# Mutating a nanobody against a DUF2283 protein

The starting design is a 122-residue nanobody that meets its target through its CDR loops and part of its framework. The target is a DUF2283 domain-containing protein from Chloroflexota, possibly just one domain of it.

Target sequence: MGRRWTQMKRGRFCRMRITRDLRVDALYIRFIDEPVGVITHRPSEDVAINYVPDGRVVGIEVLDASEYVFPAQERRIVVQNMEVVPA

Starting nanobody: EVQLQASGGGLVQAGGSLRLSCAASGSFFYINFAAWYRQSPGKERELVAKSLDGRIIYADSVKGRFTISNDAAKNTVDLQMNSLKPEDTAVYYCNAEVPIDPDDPDIGLNVWGQGTQVTVSS

The two are predicted to dock like this:
């Protein structure tokens, strides 16, 4: 009954940001800045997928990234059909 | 709805200790996945410590000095901070995943607490 009164400010799509955080050995891919009402689906301890209630993806987090995503010394990626902008 | 309240911040001399606490309220919740982040002036928010079911991750800059723990009796996630340095000065934020579906424990609401200021003087 009262849920129509609760409006959550929706996050806006940001420029996709890929962050390799060596301090905690994580990879994060962010699609939405300052999201509200985030739901996390965690298929494993090391992988989280964040959404907002309308289904848009907020981000993807991979912990222990040197085990699952990158060889220990590799920091390069191949990007196709996209323009890359420096941080 | 679940709400998180962070407390325990303050001013402390270098080498000192503080204990931050993040209390859940509003409904019952299980603390399987909780974290502390911090944000220093002019910097982006960074992960400090994360507690996963059976595993704990610390940022390299705090290893050996900070300890994250759960207190089931108080329903809190705590961060014990020892040997504090001026570079630990920041606003500290807690974050938790709160299950919302009893049939699917892998899905939860991602909730943030309000920040608590920690200032370490030299």
């Amino acid at each position: 009954m009262g849920r129509r009164w609760t409006q959550m400010k929706r996050g806006r799509f940001c420029r996709m940001r890929i962050t390799r955080d060596l301090r905690v050995d994580a990879l994060y891919i962010r699609f939405i800045d300052e999201p509200v009402g985030v739901i996390t689906h965690r298929p494993s301890e090391d992988v989280a997928i964040n959404y907002v209630p309308d289904g848009r993806v907020v981000g993807i987090e991979v912990l222990d990234a040197s085990e699952y995503v990158f060889p220990a010394q590799e920091r390069r990626i191949v990007v196709q059909n996209m323009e890359v902008v420096p941080a | 709805e679940v709400q998180l309240q962070a407390s325990g911040g303050g001013l402390v001399q270098a080498g000192g200790s503080l204990r931050l606490s993040c209390a859940a309220s509003g409904s019952f919740f299980y603390i399987n996945f909780a974290a502390w982040y911090r944000q220093s002036p002019g910097k982006e928010r960074e992960l400090v410590a994360k507690s996963l079911d059976g595993r704990i991750i610390y940022a390299d800059s705090v290893k050996g000095r900070f300890t994250i723990s759960n207190d089931a009796a108080k329903n809190t996630v705590d961060l014990q901070m020892n040997s504090l340095k001026p570079e630990d000065t920041a606003v500290y934020y807690c974050n938790a995943e709160v299950p919302i579906d009893p049939d699917d424990p892998d899905i939860g609401l991602n909730v943030w607490g309000q920040g608590t200021q920690v200032t370490v003087s030299s």

Numbering runs sequentially along each chain, not by an antibody scheme. All structures and outcomes here are computer predictions, derived from a model's rating of the interface rather than from measurement.

CDR3 runs alongside target residues Val38 to Arg42, making backbone hydrogen bonds through Asp106, Gly108 and Asn110. In CDR2, Leu52 and Ile57 rest against target Leu63, while Lys50 and Arg55 pair with acidic target side chains. The framework reaches target Arg17, Arg23 and Val24.

Each candidate is made from, and compared with, the best design so far, called the parent. Mutations are always in the nanobody.

## p.Arg55Glu

Q: What does reversing a CDR2 charge with p.Arg55Glu do?

A: The modelled interaction gets much weaker. Arg55 forms salt bridges with target Asp46 and Asp64, whereas the candidate cannot be placed reliably. Glutamate probably turns that attraction into repulsion. The parent stays.

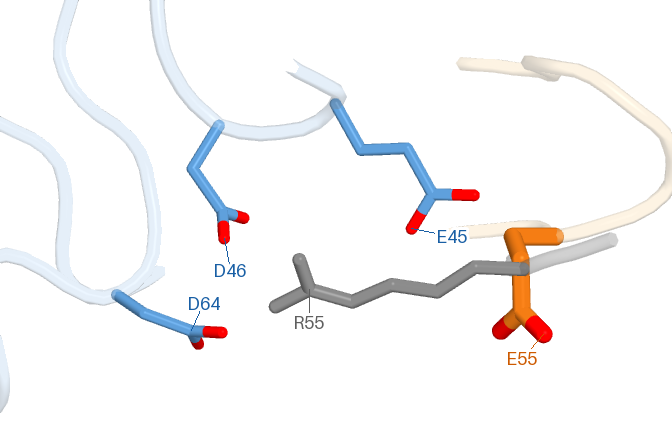
p.Arg55Glu with target Glu45, Asp46 and Asp64; close-ups show the old side chain in gray, the new in orange and target residues in blue. Dashes in these pictures mark polar contacts in a single prediction; the text follows the consensus of the predictions, so the two can differ.

## p.Leu52Phe

Q: How does p.Leu52Phe, an aromatic substitution in CDR2, fare?

A: It is predicted to be harmful and is dropped. Leu52 lies against target Leu63, but with phenylalanine the model finds no dependable arrangement. A rigid ring may fit poorly where a branched side chain sits.

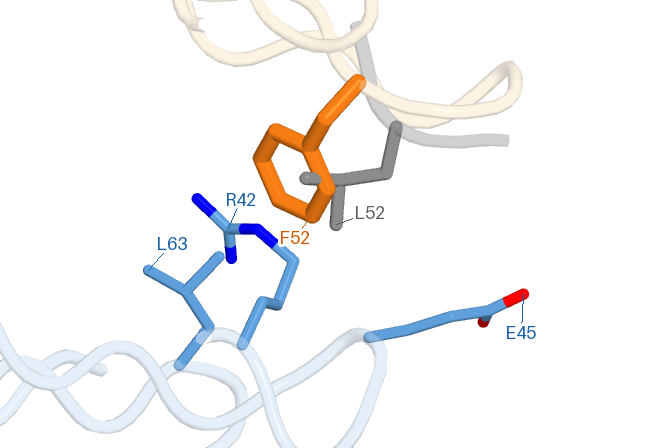
p.Leu52Phe with target Arg42, Glu45 and Leu63.

## p.Phe33Val

Q: What follows when p.Phe33Val shrinks a CDR1 side chain?

A: Predicted affinity increases, and this candidate becomes the parent. Both phenylalanine and valine touch target Arg42, so the contacts do not explain the gain. The smaller side chain may leave the arginine more room.

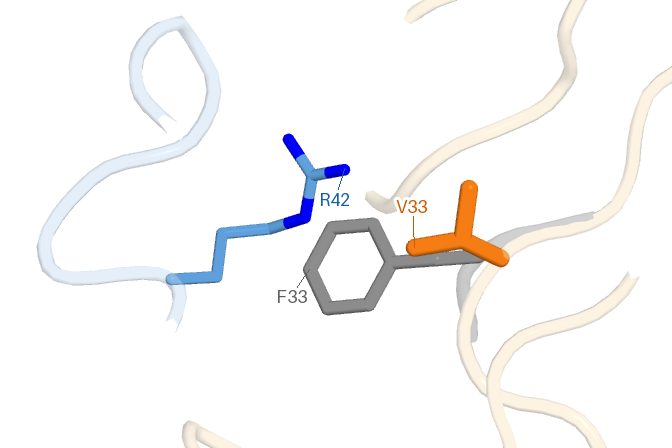
p.Phe33Val with target Arg42.

## p.Asp106Lys

Q: What is the effect of p.Asp106Lys, a charge reversal in CDR3?

A: The candidate is superior by the score and takes over as parent. Lys106 keeps the aspartate's backbone hydrogen bond with target Arg42 and adds a hydrogen bond to the backbone of target Pro43. The longer reach may help, as may removing a negative charge.

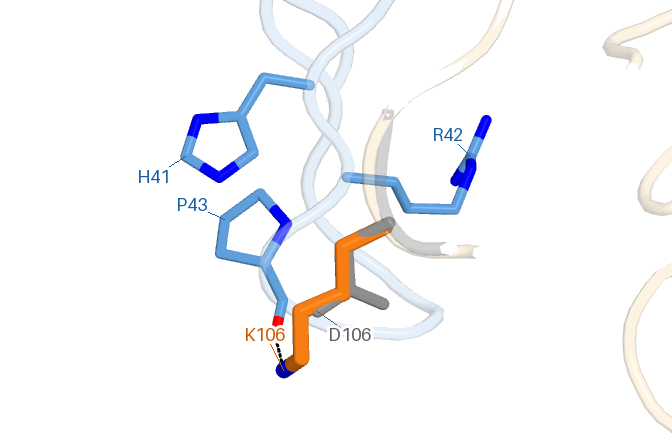
p.Asp106Lys with target His41, Arg42 and Pro43.

## p.Asn110Leu

Q: How does p.Asn110Leu, a nonpolar swap in CDR3, compare?

A: Predicted affinity is essentially unchanged, so the parent stays. Leucine loses the asparagine's hydrogen bond to target Thr40 but preserves both the backbone bond and the packing with target Val38. The Thr40 bond therefore seems dispensable.

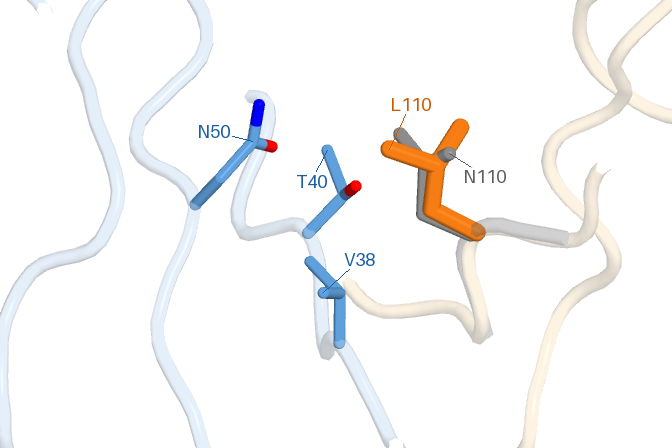
p.Asn110Leu with target Val38, Thr40 and Asn50.

## p.Leu52Lys and p.Arg55His

Q: What happens with p.Leu52Lys and p.Arg55His together in CDR2?

A: Predicted affinity decreases sharply, and both are dropped. In this parent, Leu52 contacts target Glu45 and Leu63, and Arg55 forms salt bridges with target Glu45 and Asp46. The candidate's position is uncertain. Lysine brings charge to a partly hydrophobic contact, and histidine is short and mostly neutral, so either could be responsible.

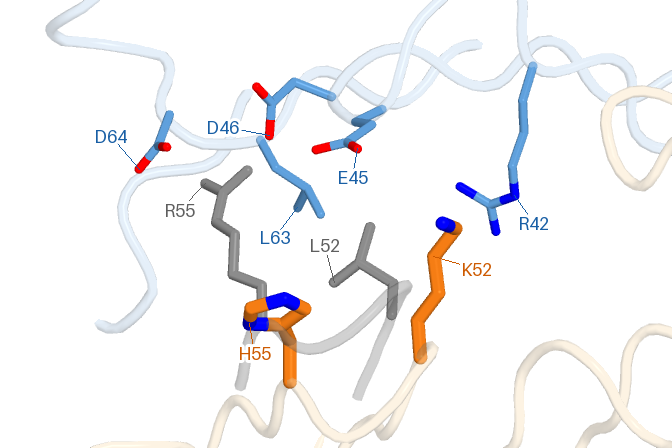
p.Leu52Lys and p.Arg55His with target Arg42, Glu45, Asp46, Leu63 and Asp64.

## p.Tyr58Leu and p.Gly108Pro

Q: How does p.Tyr58Leu in CDR2 fare alongside p.Gly108Pro in CDR3?

A: The pair is far inferior by the score and is discarded. Tyr58 only grazes target Arg23 and Val24, while Gly108 makes a backbone hydrogen bond with target Thr40. No trustworthy complex emerges for the candidate. Proline lacks an amide hydrogen and restricts the backbone, making it the likelier cause, though neither mutation is tested alone.

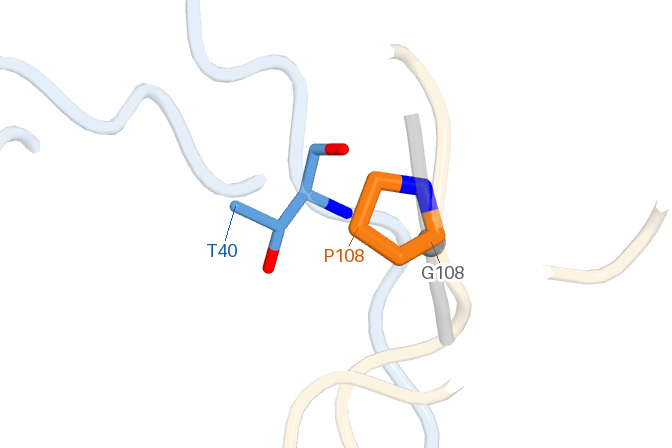
p.Gly108Pro with target Thr40.

## p.Ile57Pro

Q: What does p.Ile57Pro do in CDR2?

A: It is predicted to be harmless but brings no gain, so the parent stays. Isoleucine's packing against target Leu63 fades to a light touch, while nanobody Gly54 gains a backbone hydrogen bond to target Glu45. The two changes may offset each other.

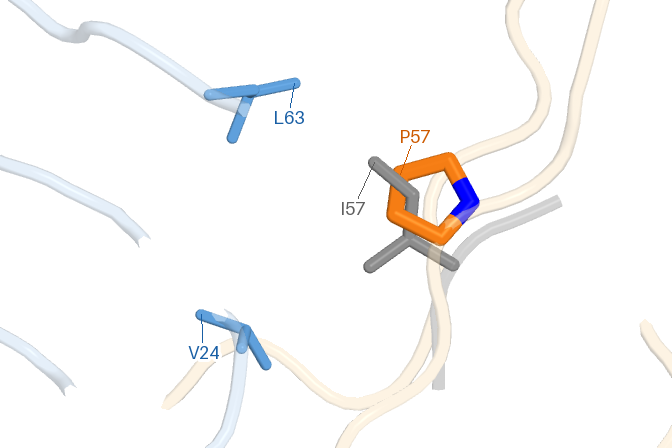
p.Ile57Pro with target Val24 and Leu63.

## p.Asp53Pro and p.Gly54Arg

Q: What comes of the adjacent CDR2 mutations p.Asp53Pro and p.Gly54Arg?

A: The modelled interaction gets stronger, and both pass into the new parent. Asp53 presses a negative charge against target Glu45; proline keeps the contact without the charge. Gly54 has no steady partner, whereas Arg54 lies against Glu45 and hydrogen-bonds to it through its own backbone. Elsewhere, Lys106 gains packing with target Pro43, and Val33 loses it with target Arg42. Relieved repulsion and added contact could both contribute, and the credit cannot be divided.

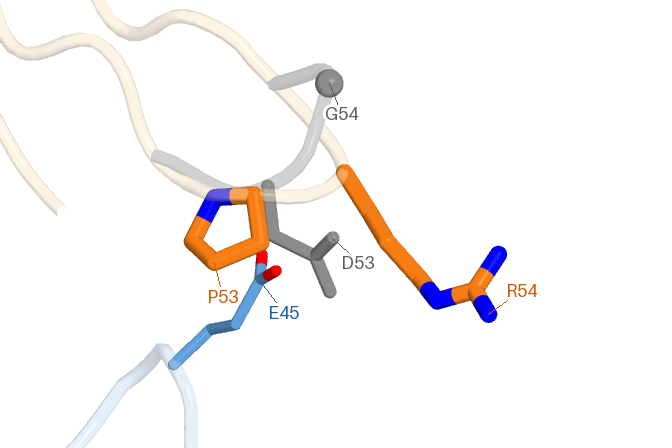
p.Asp53Pro and p.Gly54Arg with target Glu45.

## p.Leu52Thr

Q: How does a small polar residue, introduced by p.Leu52Thr, perform?

A: Predicted affinity decreases, and the parent stays. Threonine trades leucine's contact with target Leu63 for a hydrogen bond to target Glu45. Val33 regains target Arg42 and Arg55 bridges to target Asp64, but Lys106 loses its packing with target Pro43. The gains apparently cannot replace leucine's hydrophobic fit.

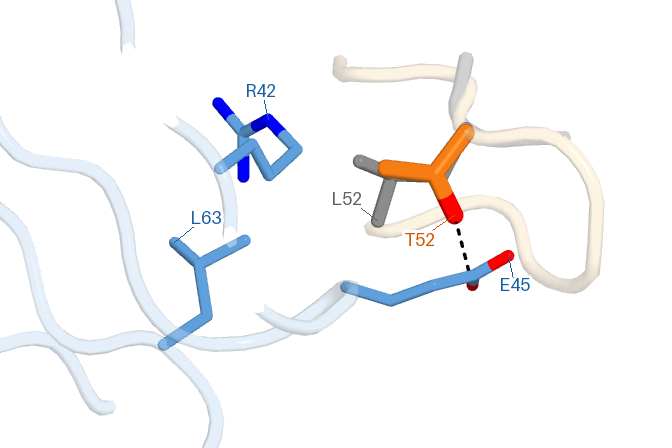
p.Leu52Thr with target Arg42, Glu45 and Leu63.

## p.Leu109Ile

Q: What does the CDR3 isomer swap p.Leu109Ile change?

A: The modelled interaction holds steady, and the mutation is not kept. Either side chain merely brushes target Val38 and Ile39, so the branching probably matters little.

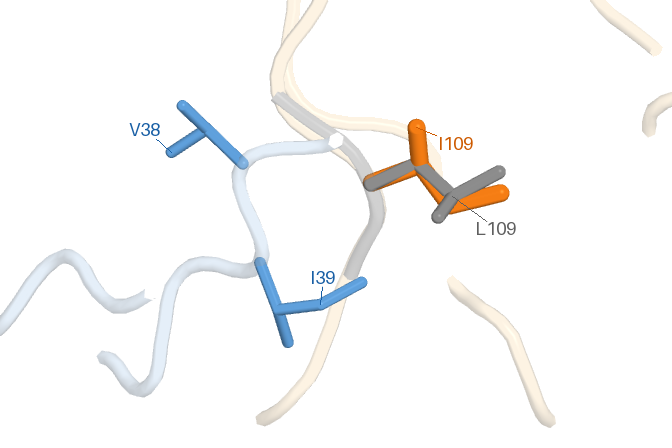
p.Leu109Ile with target Val38 and Ile39.

## p.Tyr58Phe and p.Lys106Gln

Q: How do p.Tyr58Phe in CDR2 and p.Lys106Gln in CDR3 fare together?

A: The candidate is level with the parent by the score and does not replace it. Phe58, like tyrosine, skims target Arg23 and Val24. Gln106 retains lysine's backbone bond with target Arg42 and its packing with Arg42 and Pro43, and adds a hydrogen bond to the Pro43 backbone. Unless the mutations offset each other, position 106 needs no positive charge.

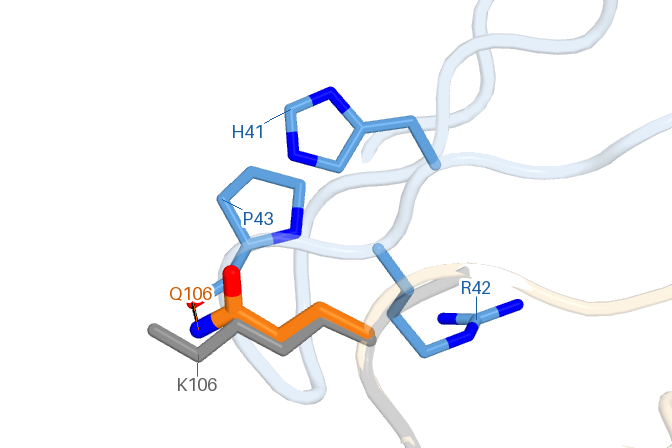
p.Lys106Gln with target His41, Arg42 and Pro43.

## p.Lys50Ser and p.Leu109Glu

Q: What results from p.Lys50Ser in CDR2 with p.Leu109Glu in CDR3?

A: Together they are predicted to be very harmful, and neither is kept. Lys50 forms a salt bridge with target Glu61, despite sitting near positively charged target Arg42, and Leu109 lightly touches target Val38 and Ile39. The model cannot dock the candidate convincingly. Losing the bridge is a plausible cause, but so is placing a charge beside hydrophobic residues.

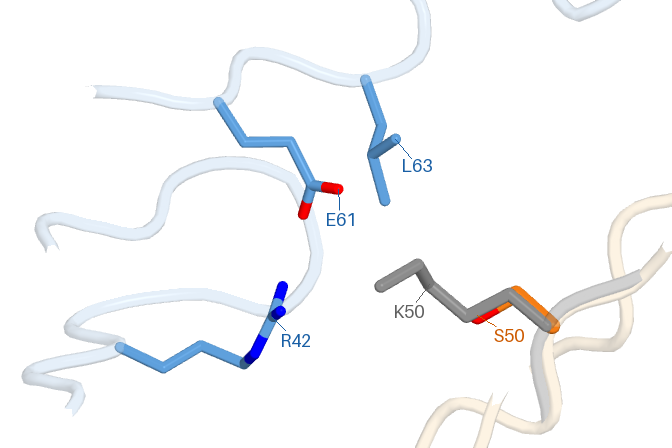
p.Lys50Ser, laid onto the parent's pose, with target Arg42, Glu61 and Leu63.

## p.Leu109Met

Q: What about a more flexible side chain, through p.Leu109Met?

A: Predicted affinity stays about the same, and the parent remains. Methionine makes the same marginal contact with target Val38 and Ile39 as leucine, suggesting that various nonpolar shapes serve here.

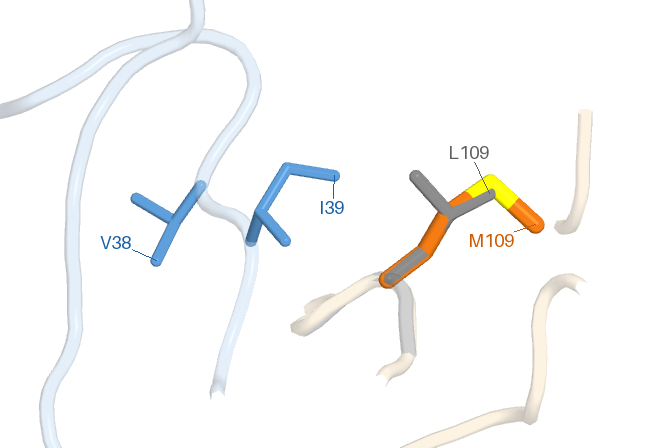
p.Leu109Met with target Val38 and Ile39.

## p.Arg54Lys

Q: What does exchanging basic residues with p.Arg54Lys do in CDR2?

A: The exchange is predicted to be neutral and is not carried forward. Lysine preserves arginine's backbone hydrogen bond and packing with target Glu45, although Lys106 loses its packing with target Pro43. Either long, positive side chain seems adequate.

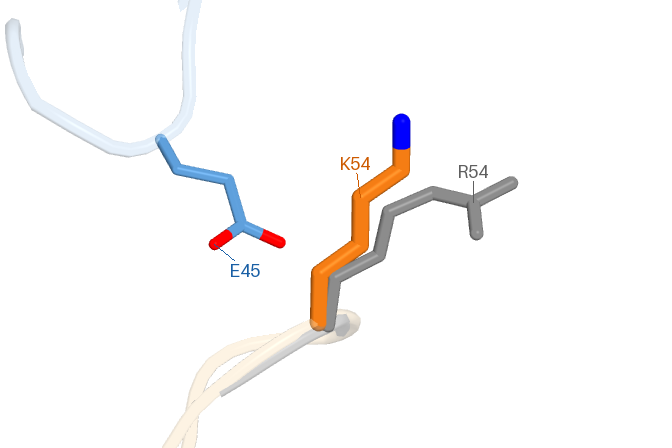
p.Arg54Lys with target Glu45.

## p.Leu52His

Q: How does a polar ring, introduced by p.Leu52His, compare?

A: The modelled interaction gets far weaker, so the parent stays. Histidine gives up leucine's contact with target Leu63, instead lying against target Glu45 and hydrogen-bonding to its backbone. Arg55 gains a salt bridge with target Asp64, but Pro53 loses contact with Glu45. As with threonine, new polar bonds seem a poor trade for leucine's fit.

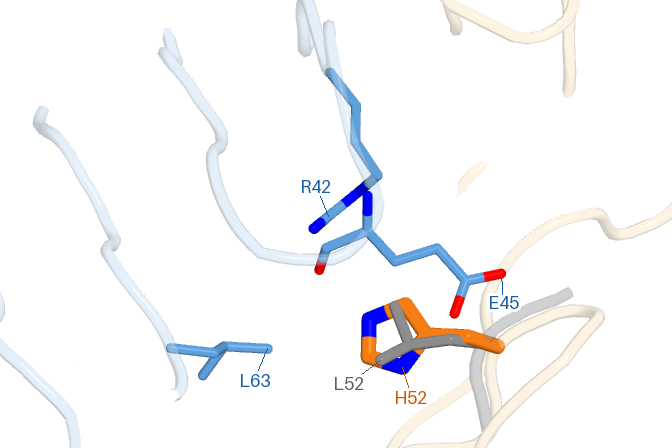
p.Leu52His with target Arg42, Glu45 and Leu63.

## p.Leu52Trp and p.Tyr58Glu

Q: What do p.Leu52Trp and p.Tyr58Glu do together in CDR2?

A: The candidate is greatly inferior by the score and is dropped. Tryptophan keeps the contact with target Leu63 and also reaches target Glu45, while Pro53 and Arg54 lose their hold on Glu45. Glu58, like tyrosine, only grazes target Arg23 and Val24, and framework Glu44 gains packing with target Arg17. The bulky ring may displace its neighbours, though the added negative charge could share the blame.

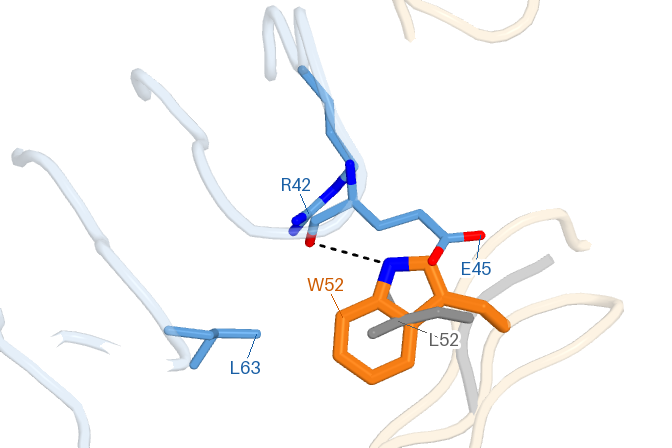
p.Leu52Trp with target Arg42, Glu45 and Leu63.

## The resulting design

The best design carries p.Phe33Val, p.Asp53Pro, p.Gly54Arg and p.Asp106Lys. It is far superior to the starting design by the score, and its interface is predicted with confidence.

Final nanobody: EVQLQASGGGLVQAGGSLRLSCAASGSFFYINVAAWYRQSPGKERELVAKSLPRRIIYADSVKGRFTISNDAAKNTVDLQMNSLKPEDTAVYYCNAEVPIDPDDPKIGLNVWGQGTQVTVSS

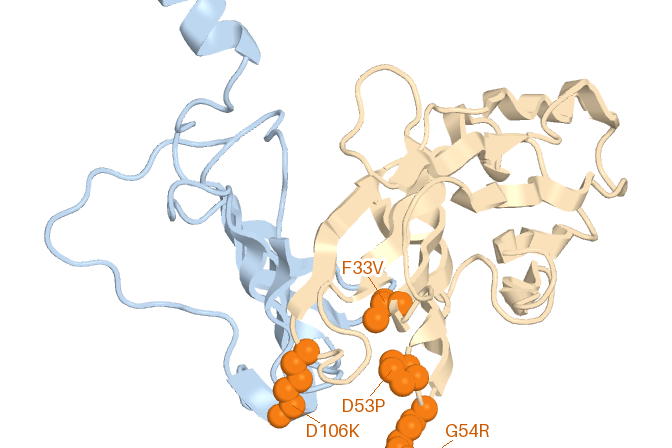
The whole final complex, with the target in pale blue, the nanobody in pale orange and side chains that differ from the start as orange spheres.

## What this target wants from a binder

In CDR2, the predictions favor leucine at position 52, against target Leu63. Every candidate that replaces it fares worse, whether the new residue is aromatic, polar or charged, although some carry another mutation. Around acidic target Glu45, Asp46 and Glu61, they favor Pro53 with arginine or lysine at 54, along with Arg55 and probably Lys50. In CDR1, valine is preferred to phenylalanine at 33.

In CDR3, they favor preserving the backbone bonds from positions 106, 108 and 110 to target Arg42, Thr40 and Val38. Position 106 suits a long polar side chain, lysine or apparently glutamine. There is latitude elsewhere: 109 accepts leucine, isoleucine or methionine, 110 accepts leucine, and CDR2 position 57 accepts proline.

Other contacts persist but are untested by mutation. Nanobody Glu44, Glu46 and Glu97 form salt bridges with target Arg17, Arg23 and Arg42 respectively, while Leu47 meets target Val24, Ile107 meets target His41, and Asp60 shares a backbone bond with target Arg23.

The predictions argue against negative charge at 55, against trading Leu52 for extra bulk or hydrogen bonds and, more tentatively, against aspartate at 53 or proline at 108.